# Varying a nanobody against a DUF1659 protein

The target is a DUF1659 domain-containing protein from Bacillaceae.

Target sequence: MAMQIITDSRLQLVFEAGQDEDGEIITKKKSFNRVKTDATADQLYSVSQSLASLQAYPLLNVVRNDSFEVNEG

Starting nanobody, numbered sequentially along the chain: EVQLVESGGGLVQPGRSLTLSCAASGFTYIPPGMGWYRQAPGKQRELVAAILGDDLNYADSVKGRFTISRDNAKNSIYLQMNSLRPEDTALYYCAATYAQLLGMYWGQGTQVTVSS

Folding the sequences together gives this model.
């Protein structure tokens, strides 16, 4: 039976870094690897706010990206 | 087991300089964010200077006078404080945040007093 095992969680913060000539939002992204794979959304959002407090750009989005290994089991 | 230890505070005259140091220990990974906050009596704690990856942030009141730096080999940050003013008098805290540890960690603070 094949199994799926989470091997990494990456937290990506998307910041508003201004607007271009057409008024579209310019984004800046910061990624943080090796996040605890059992972290809850509340924990991720809270730490994202703490990280965002260390810089001046407004936080637009918080994204979690998970990586899995798929093997025979 | 996570510890942040500040040093370098003291009593100085206006216009003089101080360098604060913060050594971090007990972290498995290099913290992606570290910074300095301060709290004067009767005031809210405020961000002074911070590093998030390669990005630096300074409070408007300290821009041009304070410089934050990091030594990743020593897992430490520094705050060079020039042209100190009485309004800079506060308890200065080192802070670190790790997405991997899901928290923000604080030192005990070091007092900076700027007075004639």
């Amino acid at each position: 039976m094949a199994m799926q095992i989470i091997t990494d969680s990456r937290l990506q913060l998307v910041f508003e870094a201004g607007q271009d000539e057409d008024g579209e939002i310019i984004t800046k992204k910061k990624s943080f690897n090796r996040v605890k794979t059992d972290a809850t959304a509340d924990q991720l959002y809270s730490v994202s706010q703490s990280l965002a407090s260390l810089q001046a750009y407004p936080l637009l989005n918080v994204v979690r990206n998970d990586s899995f290994e798929v093997n025979e089991g | 087991e996570v510890q942040l230890v500040e040093s370098g505070g003291g009593l100085v005259q206006p216009g003089r300089s101080l360098t604060l140091s913060c050594a971090a220990s007990g972290f498995t990974y290099i913290p992606p964010g570290m910074g300095w906050y301060r709290q004067a009596p009767g005031k809210q704690r405020e961000l002074v200077a911070a590093i998030l990856g390669d990005d630096l942030n300074y409070a408007d009141s300290v821009k041009g006078r304070f410089t934050i730096s990091r030594d990743n080999a020593k897992n430490s940050i520094y705050l060079q404080m020039n042209s100190l003013r009485p309004e800079d008098t506060a308890l200065y805290y080192c802070a670190a945040t790790y997405a991997q540890l899901l928290g923000m960690y604080w030192g005990q603070g070091t007092q900076v007093t700027v007075s004639s």

All structures and binding outcomes here are computed predictions, not measurements.

## Trial 1: A99L

Would the A99L variant be expected to outcompete the starting nanobody for the target?

Result: Yes, plausibly by a wide margin. In the binder's CDR3 loop, A99 rests against target F32 alone. Leucine also reaches target L11, V35, V47 and L51, and its backbone hydrogen bonds to that of K36. Some hydrogen bonds elsewhere shift or disappear, but filling this hydrophobic pocket probably outweighs them. This variant becomes the parent sequence, the best design so far and the base for further mutations.

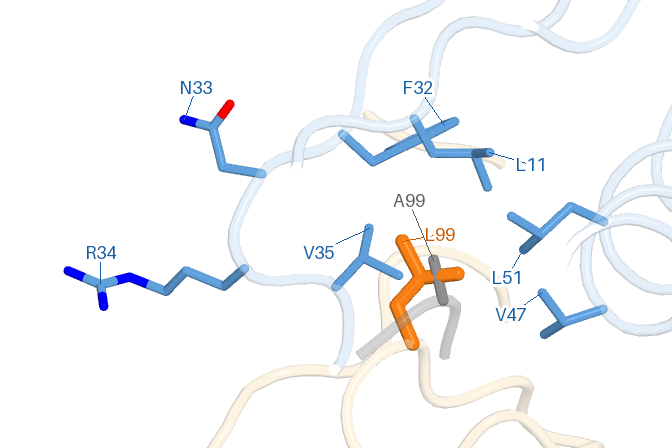
A99L among target L11, F32, V35, V47 and L51, with the old side chain gray, the new one orange and target residues blue. Throughout, dashed lines are the polar contacts of just the one model drawn; the text follows the consensus of the predictions, so the two can differ.

## Trial 2: L52I, Y98F and L99Y

Is predicted binding stronger or weaker with L52I, Y98F and L99Y together?

Result: Much weaker, and the variant has no reliable pose. In the parent sequence, binder L52 lies against target K30, F32, L51 and Q55, while Y98 only grazes target V47. Tyrosine may be too large and polar for the pocket that L99 fills, though the three mutations cannot be judged separately.

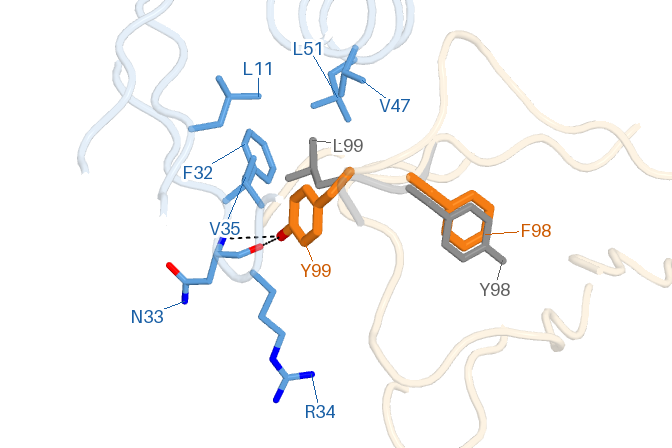
L99Y and Y98F, with target residues including F32, V35, V47 and L51.

## Trial 3: G33L

Is modelled binding worse or better with G33L?

Result: Far worse. Binder G33, in CDR1, sits at the edge of contact with target L51 and L54. With leucine there, the nanobody cannot be placed with confidence. A hydrophobic side chain should suit those neighbours chemically, so the trouble may be a lack of room, or a loop shape that needs glycine.

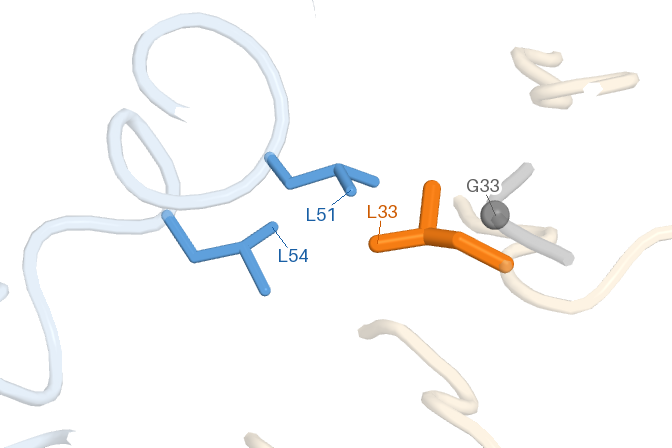
G33L beside target L51 and L54.

## Trial 4: G103W

Would the G103W variant be predicted to outcompete the parent sequence?

Result: No, it would plausibly lose badly. Binder G103 in CDR3 lightly brushes target V47, and no convincing complex emerges for the variant. Exchanging the smallest residue for the largest could crowd the target's helix or distort the loop carrying binder L99.

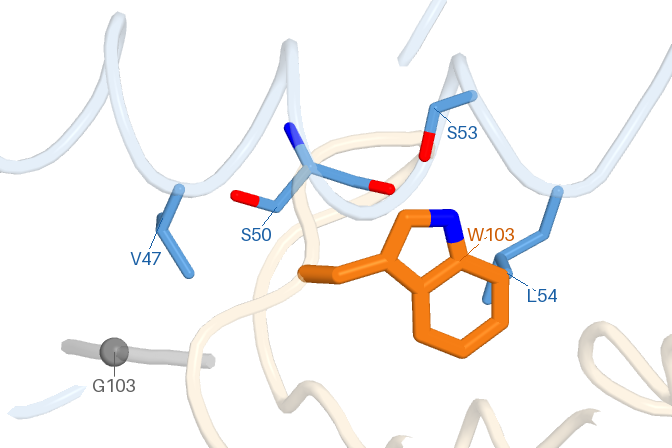
G103W laid onto the parent sequence's pose, near target V47, S50, S53 and L54.

## Trial 5: D54Q, N57Q and M104S

Which word fits predicted binding with D54Q, N57Q and M104S: stronger or weaker?

Result: Weaker, by a lot. Beforehand, binder D54 hardly meets target K30, N57 leans on target Q55, and M104 covers target S50. Removing a negative charge near a lysine might hurt, as might losing methionine's bulk. The variant's pose is too uncertain to single out a cause.

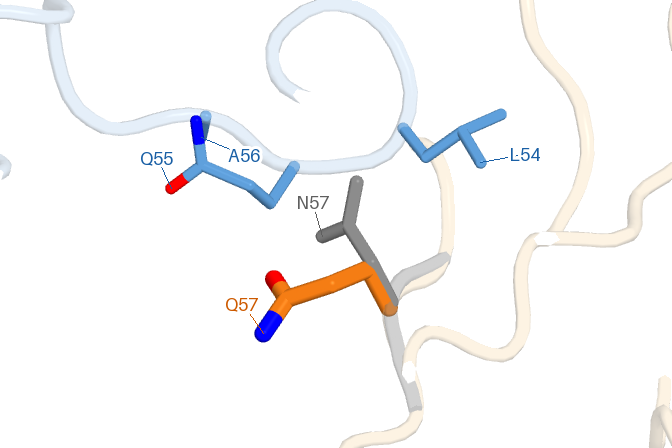
N57Q overlaid on the parent sequence's pose, with target L54, Q55 and A56.

## Trial 6: T97I

Is binding expected to be worse or better with T97I?

Result: Better. Binder T97 in CDR3 contacts target L51, whereas isoleucine spans S50, L51 and L54 along the target's helix. Both side chains branch close to the backbone, but isoleucine replaces the hydroxyl with a longer hydrocarbon arm, which likely suits the two leucines. T97I joins the parent sequence.

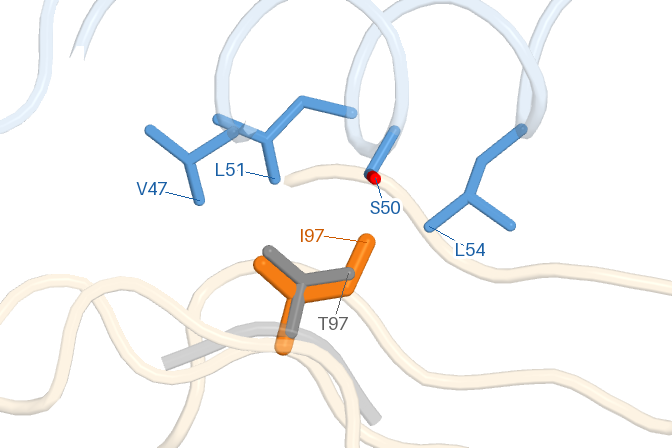
T97I facing target V47, S50, L51 and L54.

## Trial 7: A50Y

Should we expect the A50Y variant to outcompete the parent sequence?

Result: No, it is predicted to fall far behind. Binder A50 in CDR2 sits against target L54. Tyrosine keeps that contact and adds target Q55, but binder N57 loses its own packing against Q55. The ring may be crowding a space that a methyl group already fills well, so an added contact need not be a gain.

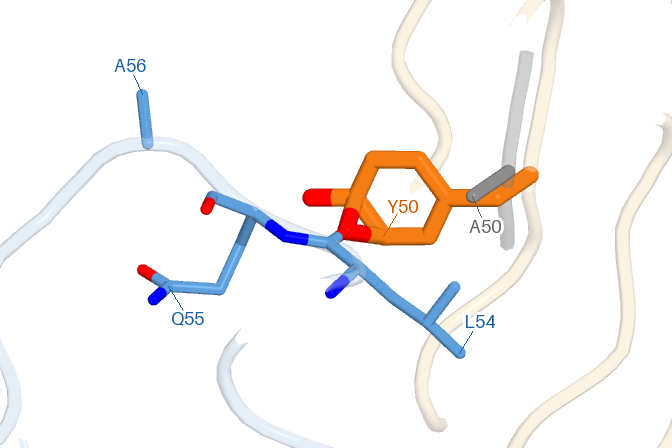
A50Y next to target L54, Q55 and A56.

## Trial 8: Q100R

Does Q100R make predicted binding stronger or weaker?

Result: Neither; it is about equal. Binder Q100 in CDR3 lies along target R34 and hydrogen bonds to its backbone. Arginine also lies along R34 and makes a backbone-to-backbone bond. Such a bond needs no particular side chain, which may explain the tolerance. The parent sequence keeps Q100.

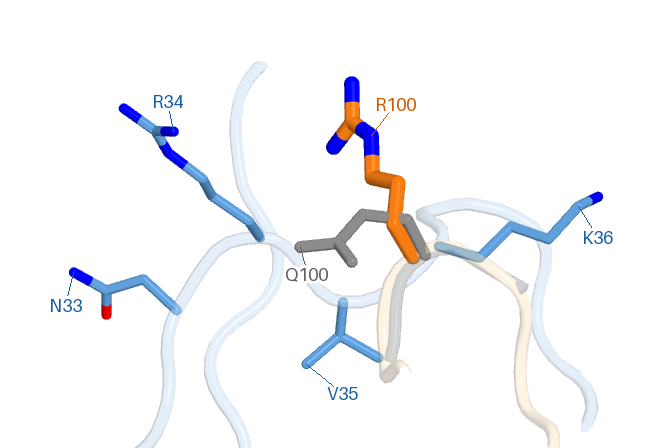
Q100R alongside target N33, R34, V35 and K36.

## Trial 9: I97V

Is computed binding worse or better with I97V?

Result: Neither; it is essentially unchanged. The shorter valine still reaches target S50 and L51 but lets go of L54. Meanwhile, binder Y37 gains hydrogen bonds to target S53, and binder M104 settles against S50, perhaps compensating. Either branched hydrophobic residue seems to serve, and I97 stays.

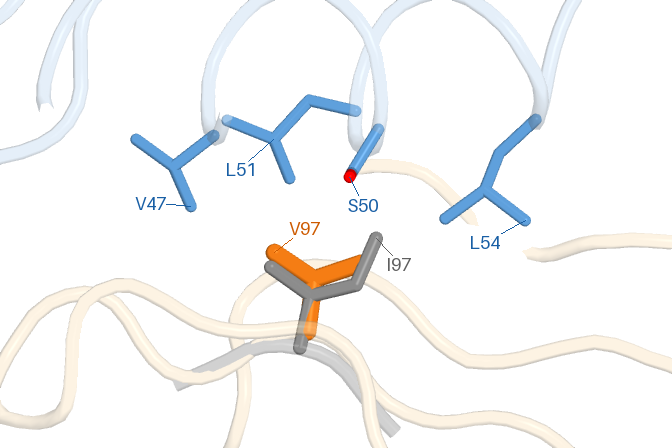
I97V with target V47, S50, L51 and L54.

## Trial 10: N57L

Would the N57L variant outcompete the parent sequence in the predictions?

Result: Plausibly not; they look evenly matched. Binder N57 in CDR2 touches target L54 and Q55 and hydrogen bonds to the L54 backbone. Leucine keeps the packing without the bond, while binder P32 picks up target L51. That hydrogen bond appears replaceable, but the mutation is not carried forward.

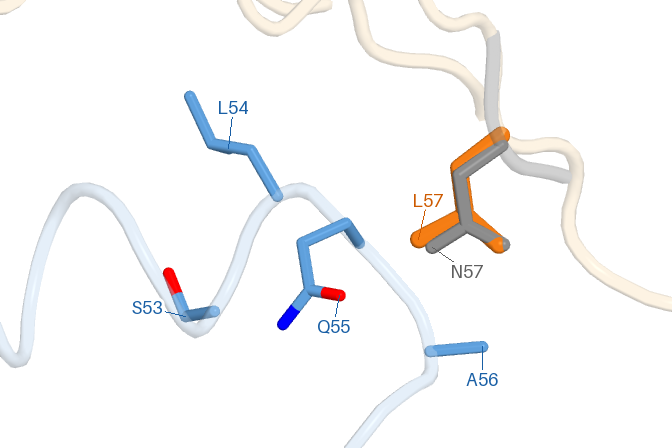
N57L near target S53, L54, Q55 and A56.

## Trial 11: M34F

Stronger or weaker: which describes the M34F variant's modelled binding?

Result: Neither; it is roughly level. Methionine and phenylalanine at this CDR1 position both make only glancing contact with target L54, probably because the side chain faces mostly into the nanobody. Binder N57 loses its packing against target Q55 at no evident cost. M34 remains.

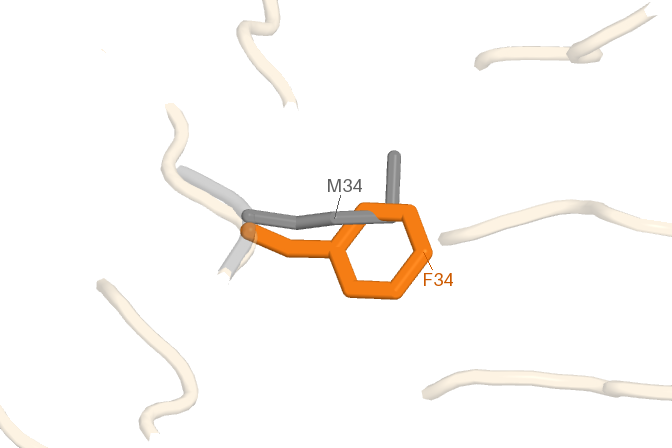
M34F, with no target residue close enough to draw.

## Trial 12: L102N

Is predicted binding to the target worse or better with L102N?

Result: Much worse. Binder L102 in CDR3 nestles against target K36, A39 and Q43, which asparagine scarcely reaches. The backbone bond between binder L99 and target K36 also goes, although binder P32 gains target L51. Leucine likely covers the alanine and the hydrocarbon stretches of the lysine and glutamine, steadying the loop as a polar amide cannot.

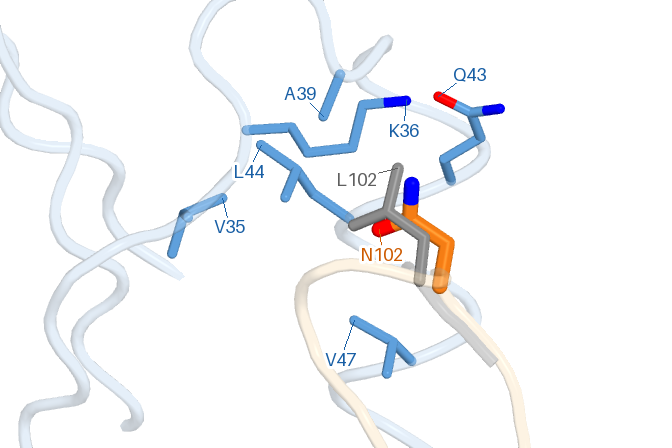
L102N amid target residues including K36, A39, Q43 and V47.

## Trial 13: I97E

Is the I97E variant predicted to outcompete the parent sequence?

Result: No, it would plausibly lose by a long way. Binder I97 contacts target S50, L51 and L54, while glutamate shifts to V47 and L51. Burying a charge against those hydrophobic residues is probably costly, and a new contact between binder L52 and target F15 does not rescue the variant.

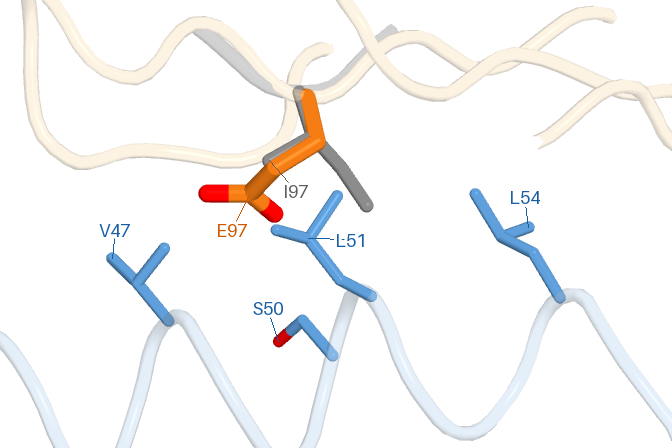
I97E against target V47, S50, L51 and L54.

## Trial 14: M34L, N57H and Y98S

With M34L, N57H and Y98S combined, is computed binding stronger or weaker?

Result: Stronger, though the contacts do not show why. Binder L34 skims target L54 just as methionine does. H57 keeps asparagine's packing against target L54 and Q55 without its hydrogen bond. S98 grazes target V47, where Y98 by now has no consistent contact, and binder Q100 loses its packing against target R34. No single mutation can take the credit, and all three enter the parent sequence.

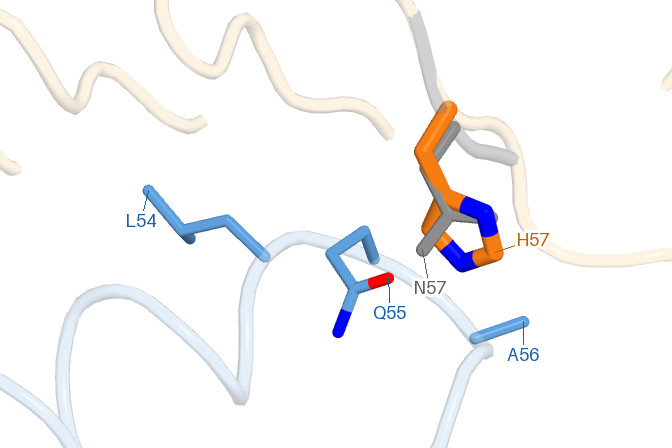
N57H beside target L54, Q55 and A56.

## Trial 15: P32V, L52N and S98V

Do P32V, L52N and S98V leave predicted binding worse or better?

Result: Far worse, with no dependable binding arrangement. In the parent sequence, binder P32 meets target F32, L52 spans target F15, K30, F32, L51 and Q55, and S98 is peripheral. A polar asparagine in that largely hydrophobic patch is one suspect, but losing proline could also loosen CDR1, and S98V cannot be cleared.

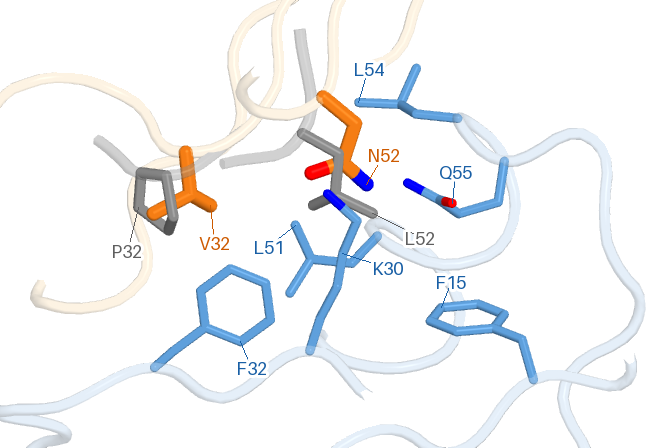
L52N and P32V with target F15, K30, F32, L51, L54 and Q55.

## Trial 16: L34Y

Would the L34Y variant be expected to beat the parent sequence for the target?

Result: Plausibly not; they look about even. Tyrosine, like leucine, hardly reaches target L54, and binder P32 adds a contact with target L51. As with M34F, an aromatic ring makes little difference, suggesting that this position contributes little directly to the interface. Binder L34 is retained.

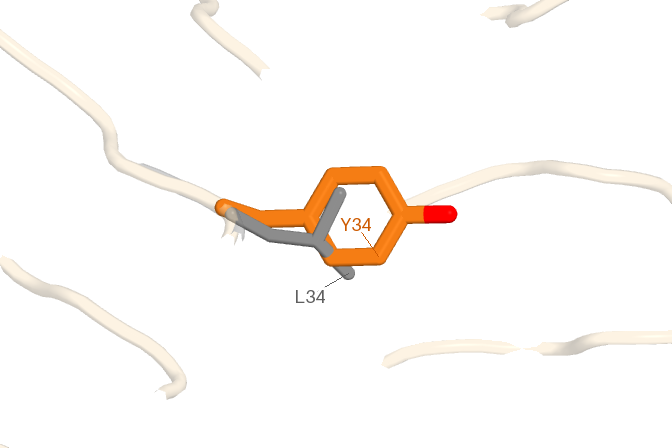
L34Y, with no target residue near enough to appear.

## Trial 17: G33A, L52T and L102D

Is modelled binding stronger or weaker after G33A, L52T and L102D?

Result: Much weaker, and the variant's placement is uncertain. Alanine adds bulk near target L51 and L54, threonine shortens the side chain facing target F15 and F32, and aspartate puts a charge where leucine meets target K36, A39 and Q43. The L102N outcome makes L102D a likely contributor, without isolating it.

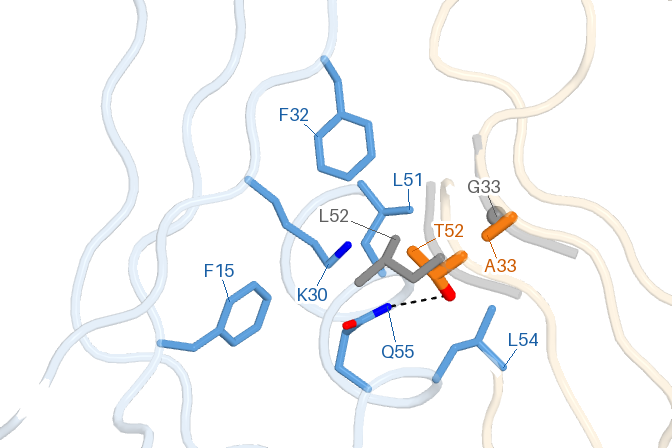
L52T and G33A near target F15, K30, F32, L51, L54 and Q55.

## Trial 18: I51L

Is binding predicted to be worse or better with I51L?

Result: Neither; it is about the same. Either side chain at binder position 51, in CDR2, only brushes target L54. Packing against target K30 passes from binder L52 to D55, and binder L99 regains target L11. These look like minor adjustments around a conservative swap, and the parent sequence keeps I51.

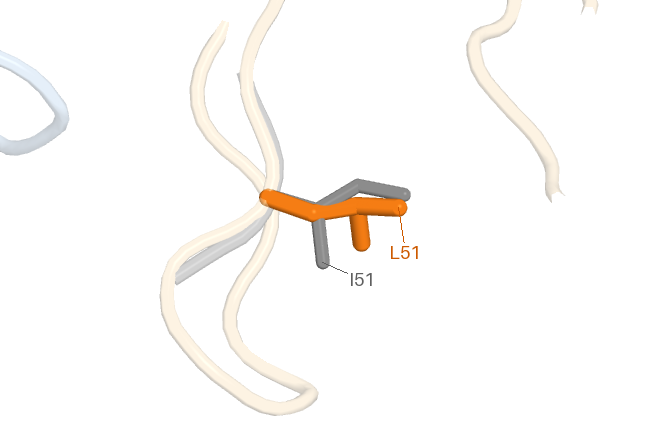
Binder mutation I51L, with no target residue within drawing distance.

## Trial 19: D55G, S98R and L99S

Would a variant with D55G, S98R and L99S be predicted to outcompete the parent sequence?

Result: No, it would plausibly lose heavily, and it has no trustworthy pose. Glycine cannot form binder D55's salt bridges to target K28 and K30, and serine is a small, polar substitute for L99 against target F32, V35 and V47. Arginine also adds bulk and charge near target V47. Any of these could contribute.

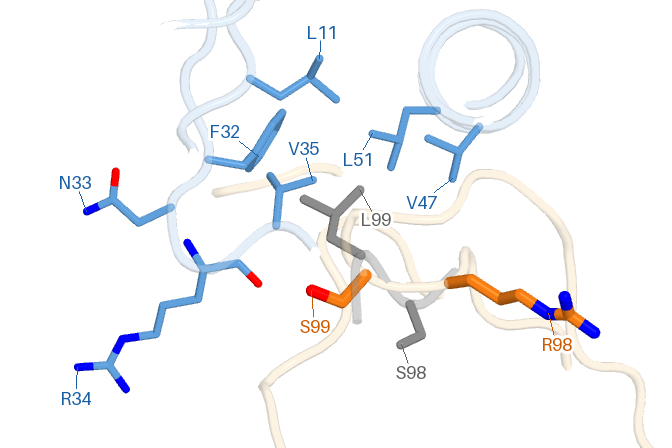
L99S and S98R laid onto the parent sequence's pose, with target residues including L11, F32, V35 and V47.

## What this target wants from a binder

The best design is the variant from trial 14. It carries M34L, N57H, T97I, Y98S and A99L, and is predicted to bind far better than the start, with a confidently modelled interface.

Final sequence: EVQLVESGGGLVQPGRSLTLSCAASGFTYIPPGLGWYRQAPGKQRELVAAILGDDLHYADSVKGRFTISRDNAKNSIYLQMNSLRPEDTALYYCAAISLQLLGMYWGQGTQVTVSS

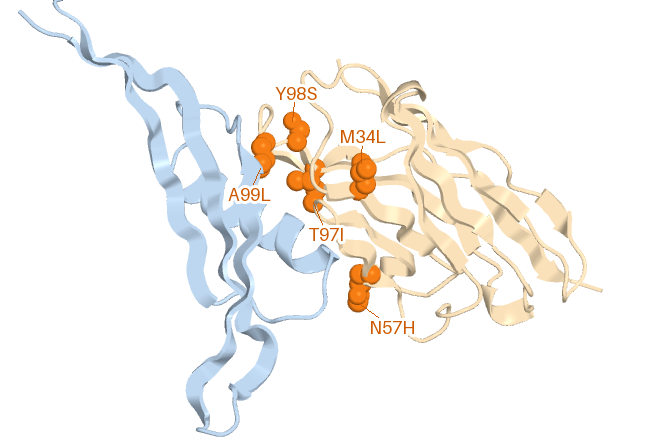
The final complex, with the target pale blue, the binder pale orange and side chains that differ from the start as orange spheres.

Above all, the predictions favor medium-sized hydrophobic side chains in CDR3. They prefer leucine at binder position 99 against target F32, V35 and V47, isoleucine or valine at 97 against the helix around target L51, and leucine at 102 against target K36, A39 and Q43. Hydrogen bonds to the backbone of target R34 and K36 accompany this packing.

In CDR2, the favored design has L52 on the patch around target F15 and F32, and D55 paired with target K28 and K30. Both change only alongside other mutations, so their individual importance is less certain. Binder positions 34, 51, 57 and 100 each tolerate at least one substitution.

The predictions argue against a negative charge at binder position 97, a small polar residue at 102, and bulky replacements for G33, A50 or G103. They favor adding hydrophobic volume where the target appears to leave room, and keeping small residues where it does not.